# Mutating a minibinder against ribosomal protein uL10

The target is uL10, a protein of the large ribosomal subunit, here from Alphaproteobacteria. The binding site spans a lysine-rich helix near its N-terminus and a later stretch of helices and loops that mixes hydrophobic and charged side chains.

Target sequence: MKTRQLQKKQIVSDLGQSISNTNTMIVSHYQGLTVKEIMVLRRRIDEIGGNFKVTKNSLVRLAVMNTGFEPLSSLFLGPTAIAFSDNSVALAKIMVDYAKENEKLIIKGGIIDSKLIDTNDIKALAALPSIEELRAKIIGTIIAPATKLVSVLQAPAGQLVRMLNTYSSK

Starting binder, 64 residues: SSPLSRLFRRIKSVFMPTNDKEELEKLFAEFEKLLKETKENGEYNEEDEISRQAFEDLKDIYND

Co-folded model of the target and the binder:
């Protein structure tokens, strides 16, 4: 019976399904990280709906074949881990921030929307504001001129009079 | 895409849902022949090397 073969086929199939709905994958070396340190990184990535996987490079290469992540196959050398998500900015921020906190995590490269990107591009992406930070800035900007907004909301009084005059002439 | 990449896609599509030994071993032999021809013609590129590595990984699982 080929139980190991079936287990490996299942791992490849599951990984292929997991990456099929994502647009971003970042490859890193995790040599020297403890299990506890890896679990911290995995939790941060899980919180944004992403995935962090430490799997045999041979299985990862098989899983990315026939996908937009195929060009990453050359990076699957040594103790590698993959992180993938459909939220490229959030994933990049987590990976870069963790690499600053723990120098043992080394970002090797990645793909965003089928475009190969290097470590410098990932760092640049991580510097961008998140969607939540952008929303907070927009809300703060709108609220900051609240006095002006109230004036605009009250300004239609003249236009309401014009509308009422239009209706009364019917 | 390269001929090697397309042949590997065929091999994966047969291996992953089923394990048809007769068909797989025919396709393995075809892949090895095409690989040799591609290297001898001097048109071996990065896509071909990715396909070769994936083929070797698949064979390792097949032989488990």

The binder meets the site mainly through its first and third helices. Each round mutates the template, the best binder so far, and is compared with it. Nothing here is measured in a laboratory: all structures and outcomes are computed predictions.

Round 1. I61L appears, in the prediction, to compromise binding severely. The binder's Ile61 rests against target Gln5, Lys8 and Leu59, and its backbone hydrogen-bonds to Gln5. Leucine is the same size but branches differently, which may spoil the fit in this template. With no reliable complex modelled, the cause is uncertain.

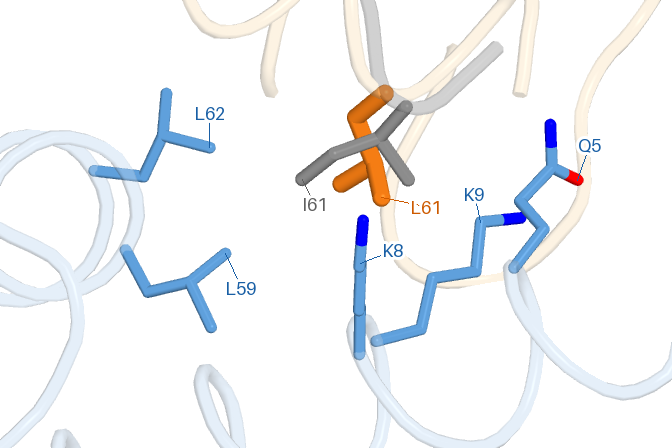
I61L near target Gln5, Lys8 and Leu59, with the old side chain gray, the new one orange and target residues blue. Only one of the repeated predictions is pictured each time, with dashes for its possible hydrogen bonds; some don't hold up in repeat predictions, and the text doesn't count them.

Round 2. With S5R + S13N + N19G in place, the binder is predicted to hold far more loosely. Binder Ser5 only grazes target Glu70, and binder Ser13 has no lasting partner. Glycine removes the amide that binder Asn19 uses to hydrogen-bond to target Gln5. That loss is a plausible cause, but no dependable structure emerges and the mutations cannot be separated.

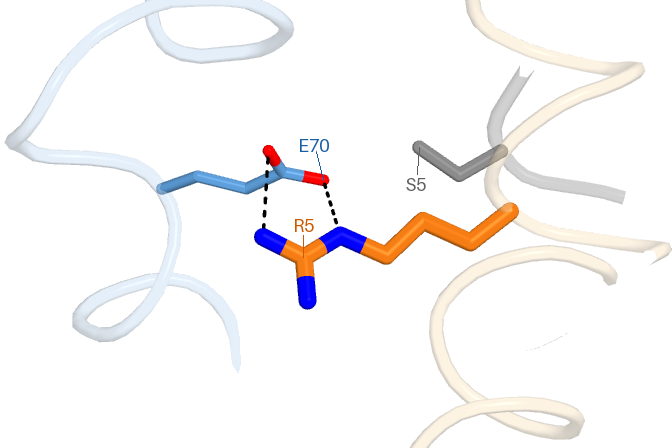
S5R beside target Glu70.

Round 3. The takeaway for E46G is that predicted binding deteriorates sharply, leaving the binder's placement uncertain. Its Glu46 merely brushes target Ser74, so contacts do not explain the result. Glycine may instead destabilize the third helix.

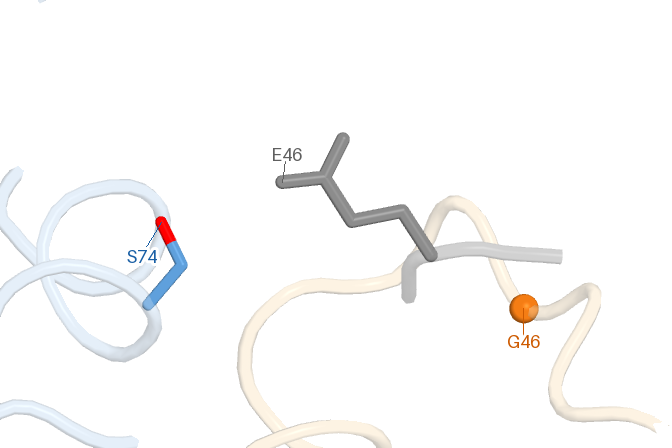
E46G near target Ser74, overlaid on the template's pose.

Round 4. K12F + F15H + D57N appears to weaken modelled binding greatly, and no credible complex forms. Three binder contacts are at stake: Lys12 hydrogen-bonds to the backbone of target Leu62, Phe15 lies against target Gln5 and Lys9, and Asp57 forms a salt bridge with target Arg61. The mutations remove a donor, a nonpolar ring and a charge together.

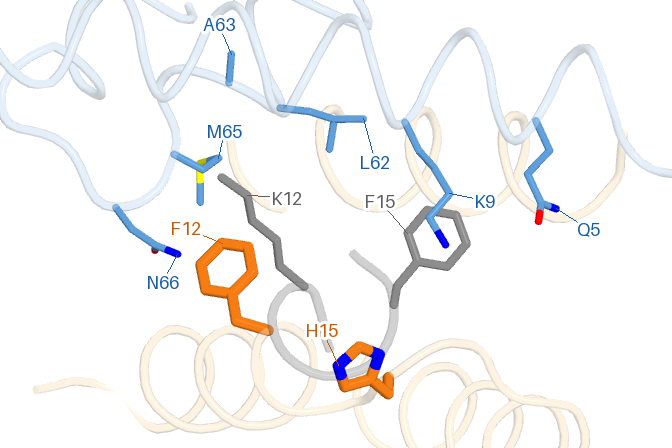
K12F + F15H near target Gln5, Lys9 and Leu62, overlaid on the template's pose.

Round 5. The M16Q + L58N + Y62F variant is expected to bind much more loosely and finds no clear orientation. Binder Met16 covers target Lys9 and Val12, while binder Leu58 skims target Leu62. Making both polar may cost hydrophobic packing. Binder Tyr62 bonds to target Gln5 through its backbone, which phenylalanine could in principle also do.

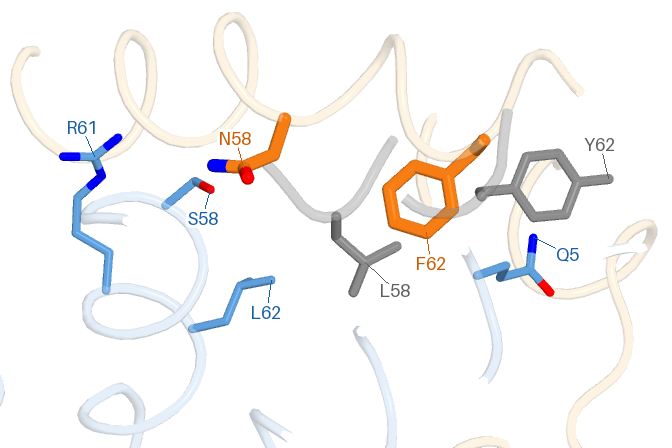
Y62F + L58N near target Gln5 and Leu62, overlaid on the template's pose.

Round 6. For S51H, predicted binding improves greatly. The binder's Ser51 scarcely reaches target Met65, whereas histidine lies against it and hydrogen-bonds to target Glu70. A polar ring seems well suited to a hydrophobic side chain with a carboxylate next door. Binder Gln53 also gains contact with target Arg61, although binder Phe8, Ile50 and Ile61 lose some packing and binder Glu47 nears the like-charged target Glu70. This variant becomes the template.

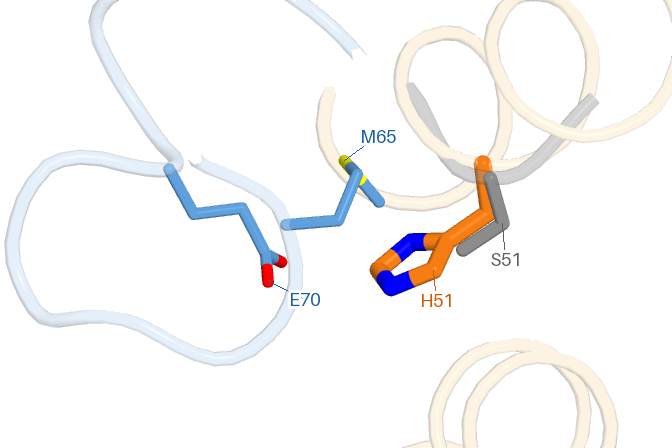
S51H beside target Met65 and Glu70.

Round 7. According to the prediction, F8Q compromises binding badly. Glutamine still touches target Met65, as the binder's Phe8 did, but binder Ile50 and His51 lose their contact with it. New contacts from binder Arg9 and Lys12 do not compensate. The phenyl ring probably helps organize the hydrophobic cluster around the methionine.

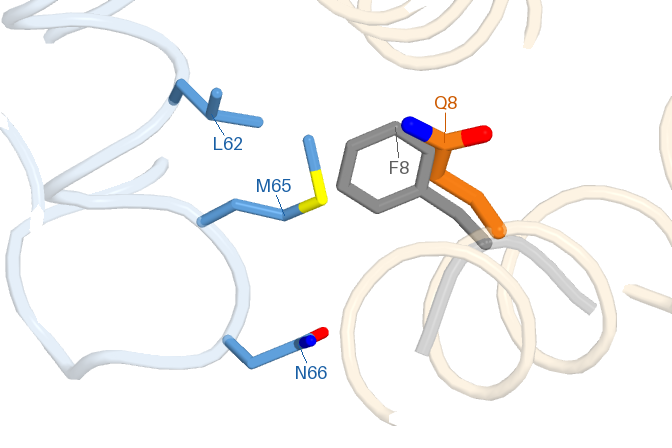
F8Q near target Leu62, Met65 and Asn66.

Round 8. Carrying M16A, the binder is predicted to grip far more loosely and cannot be placed reliably. Alanine is probably too short to replace the binder's Met16 against target Val12 and the hydrocarbon stem of target Lys9.

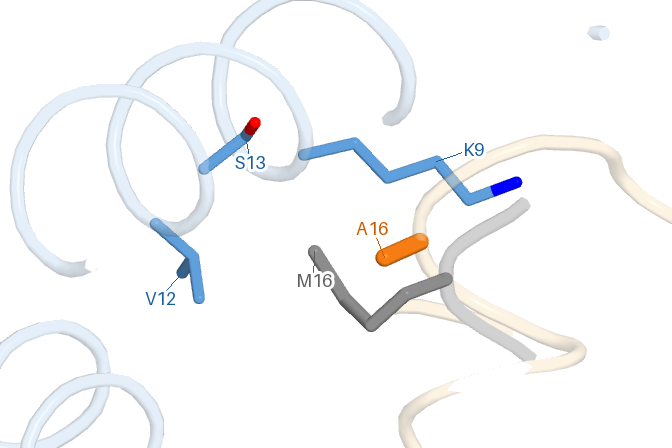
M16A beside target Lys9, Val12 and Ser13.

Round 9. The result for A29P + D60E + I61L is that predicted binding improves. Binder position 29 stays off the interface. Binder Asp60 had no steady partner, but the longer glutamate forms a salt bridge with target Lys56. Binder Leu61 keeps isoleucine's contacts with target Gln5 and Lys8, so the mutation that fared poorly in round 1 is tolerated in this setting. A backbone hydrogen bond to target Lys9 is lost at binder Thr18 and gained at binder Met16. The salt bridge is an attractive explanation, though no mutation is isolated. All three enter the template.

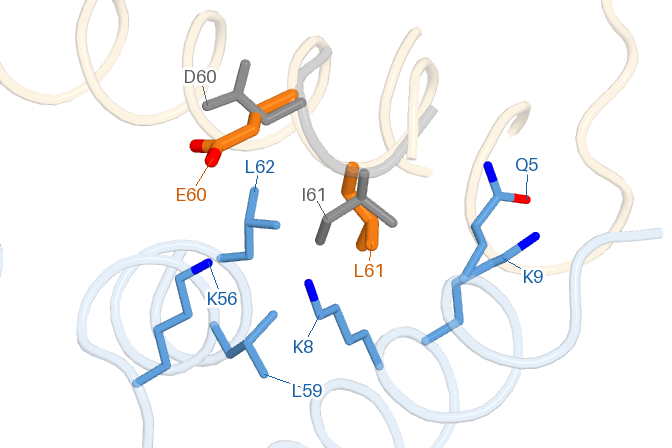
I61L + D60E near target Gln5, Lys8 and Lys56.

Round 10. K12F appears to reduce predicted binding substantially. The binder's Lys12 hydrogen-bonds to the backbone of target Leu62 and Met65, whereas phenylalanine can only lean on Leu62. Binder Ile50 and His51 also lose contact with Met65, and new bonds from binder Arg9 to target Asn66 and Glu70 do not make up the difference.

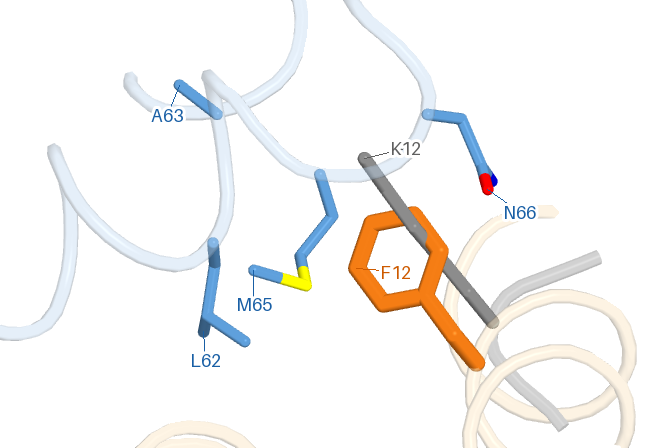
K12F near target Leu62 and Met65.

Round 11. With K12F + H51Y + E60D, the binder is expected to bind about as before, and the template is unchanged. Binder Phe12 again lacks lysine's hydrogen bonds, and binder Asp60 loses the bridge to target Lys56. Binder Tyr51, however, reproduces histidine's contacts with target Met65 and Glu70, and binder Glu47 no longer sits close to Glu70. Preserved packing on Met65 may explain the contrast with round 10, though neither added mutation is tested alone.

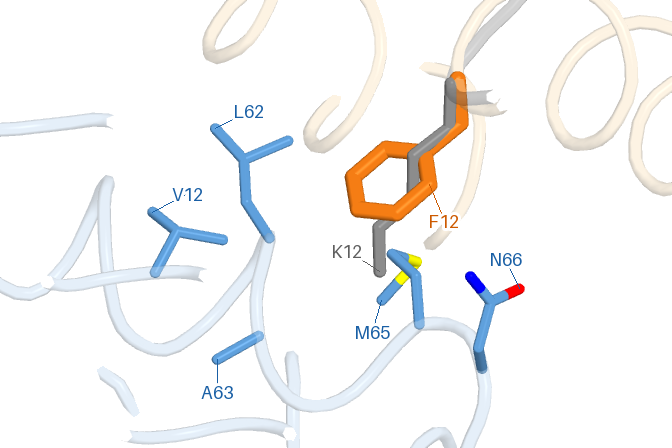
K12F near target Val12, Leu62 and Met65.

Round 12. For F15H, computed binding deteriorates markedly. Histidine keeps both the packing and the backbone hydrogen bond that binder Phe15 makes with target Lys9, but the binder shifts and its Met16 loses a backbone bond to that lysine. The smaller, more polar ring may seat this end of the helix less well.

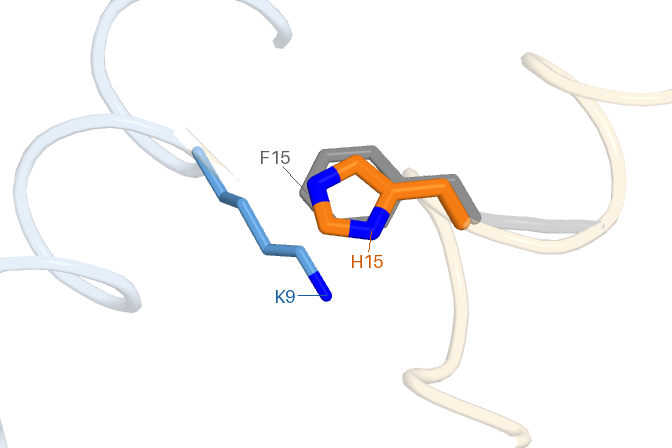
F15H beside target Lys9.

Round 13. E47Q + D57L + L61G is predicted to compromise binding heavily, with no trustworthy complex. Neutralizing binder Glu47 should ease repulsion from target Glu70. However, leucine cannot form binder Asp57's salt bridge to target Arg61, and glycine removes the binder's Leu61 side chain from target Gln5 and Lys8. Either loss could outweigh that relief.

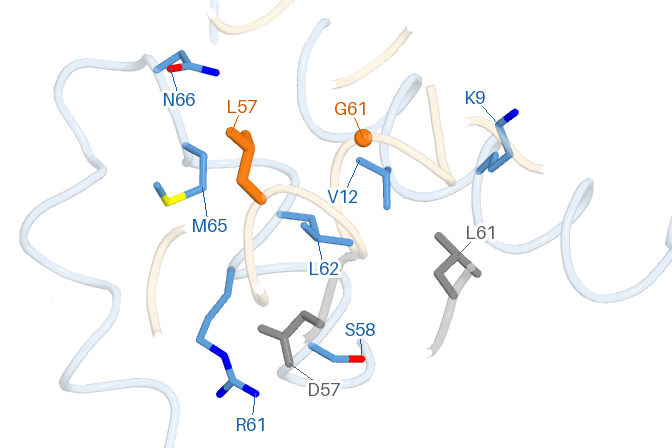
D57L + L61G near target Ser58, Arg61 and Leu62, overlaid on the template's pose.

Round 14. Once M16E + N19W + D57E is introduced, the modelled binder holds much more loosely and has no settled position. A charge replaces binder Met16 beside hydrophobic target Val12, and a bulky ring replaces the binder's Asn19 at target Gln5. Binder position 57 stays acidic but lengthens, which may misalign it with target Arg61. Their separate effects are unknown.

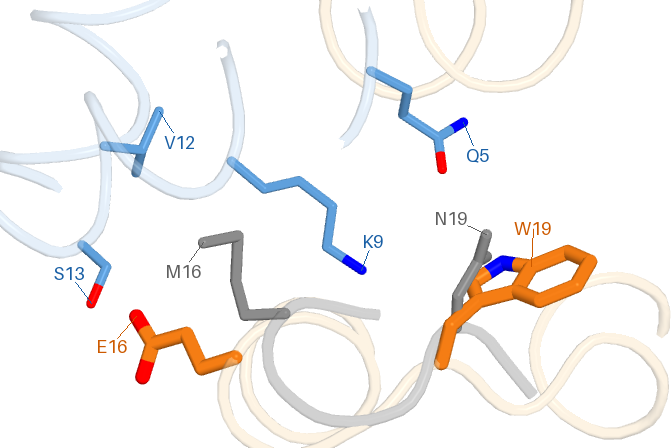
N19W + M16E near target Gln5, Lys9 and Val12, overlaid on the template's pose.

Round 15. The takeaway for E47K + L58M + L61F is a steep fall in predicted binding. Lysine at binder position 47 might be expected to complement target Glu70, and binder Leu58 makes only glancing contact with target Leu62. Phenylalanine may be too bulky for the binder's Leu61 site against target Gln5 and Lys8, but there is no reliable structure to confirm this.

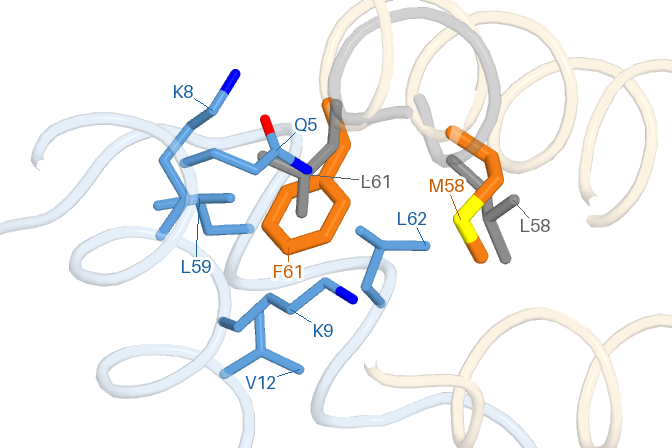
L61F + L58M near target Gln5, Lys8 and Leu62.

Round 16. R9M + H51S + A54D appears to damage modelled binding severely, leaving no convincing complex. Binder Arg9, which lies along target Asn66, is replaced, and the ring gained in round 6 is removed. Aspartate also puts a charge where binder Ala54 meets target Met65. The last two changes probably both work against the hydrophobic cluster.

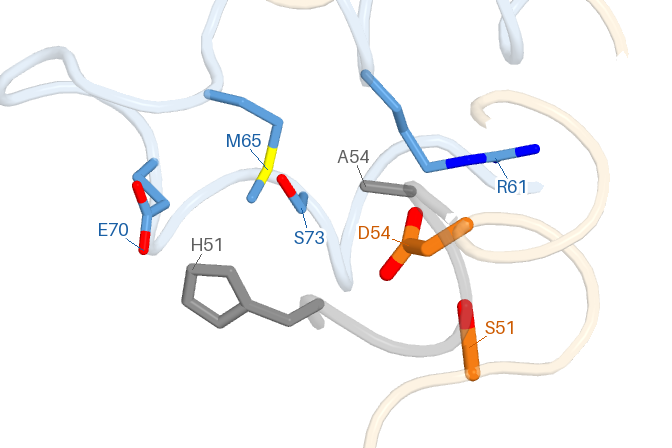
H51S + A54D near target Met65 and Glu70, overlaid on the template's pose.

Round 17. With K12T, the binder is predicted to bind more loosely, though less drastically than with K12F alone. Threonine makes no lasting target contact and is probably too short to reach the backbone of target Leu62 and Met65 as the binder's Lys12 does. Binder Phe15 regains contact with target Gln5 without offsetting the loss.

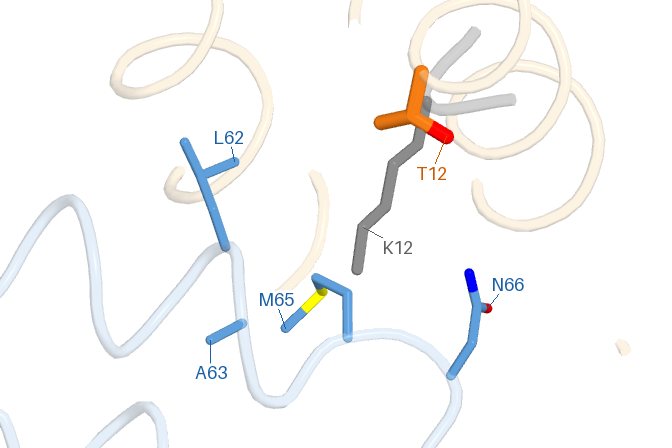
K12T near target Leu62 and Met65.

Round 18. For S5A + E47D + I50W, predicted binding deteriorates greatly and the docking becomes uncertain. Binder Ser5 hardly meets target Asn66, and binder position 47 keeps its negative charge. Tryptophan is the likeliest culprit, since it must fit where binder Ile50 nestles against target Met65, Pro71 and Ser73.

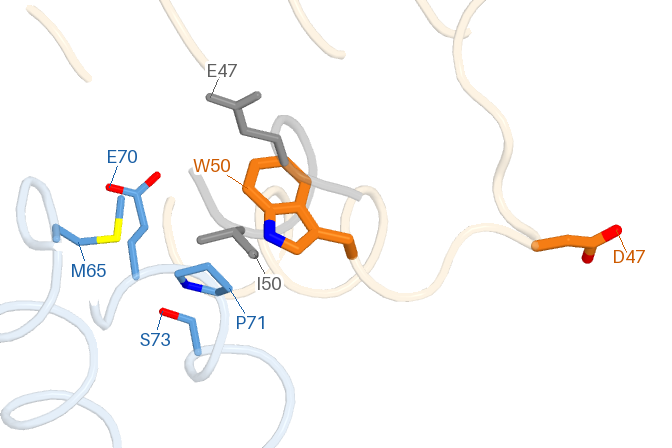
I50W + E47D near target Met65, Glu70, Pro71 and Ser73, overlaid on the template's pose.

Round 19. F15L + Q53M + L61Y is computed to weaken binding sharply, with no dependable arrangement. The mutations replace binder Phe15 at target Lys9, binder Gln53 at target Arg61 and binder Leu61 at target Gln5 and Lys8. As in round 15, an aromatic ring at binder position 61 may crowd the site, although neither round isolates it.

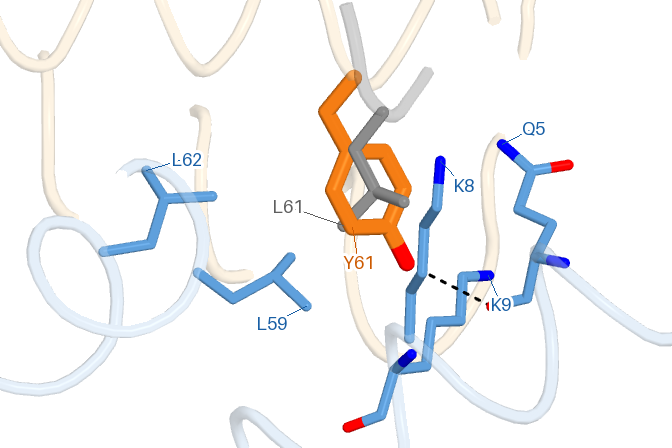
L61Y near target Gln5, Lys8 and Leu62.

The best design is the template from round 9, carrying A29P + S51H + D60E + I61L. Its interface is modelled with confidence, and it is predicted to bind far better than the starting binder.

Final sequence: SSPLSRLFRRIKSVFMPTNDKEELEKLFPEFEKLLKETKENGEYNEEDEIHRQAFEDLKELYND

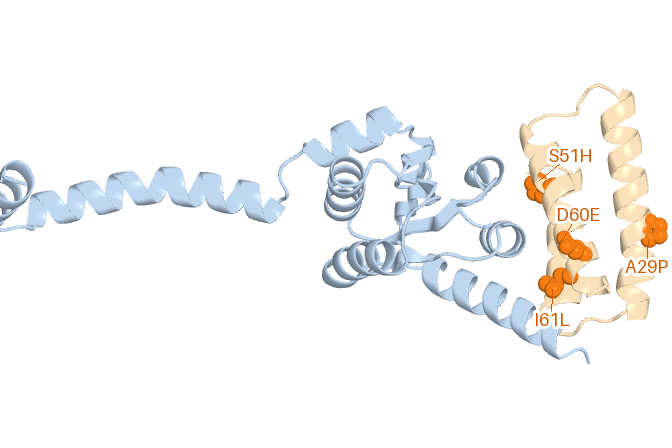
The final complex, with the target pale blue, the binder pale orange and side chains that differ from the start as orange spheres.

The predictions favor a binder that surrounds target Met65 with Phe8, Ile50, Ala54 and a ring at position 51 that can also hydrogen-bond to target Glu70. Histidine has the clearest support there, and tyrosine makes the same contacts. On the target's first helix, they favor binder Phe15 and Met16 against Lys9 and Val12, and a medium-sized aliphatic residue at binder position 61 against Gln5 and Lys8.

Around this packing, binder Lys12 is preferred for reaching the target backbone, though round 11 shows that its loss can be offset. Binder Asp57, Glu60 and Asp64 pair with target Arg61, Lys56 and Lys8, respectively, but none of these bridges is tested alone.

The predictions disfavor polar or shortened replacements for binder Phe8, Phe15 and Met16, and glycine in the third helix. On weaker evidence from combined mutations, they also disfavor large aromatics at binder positions 50 and 61 and a charge at binder position 54.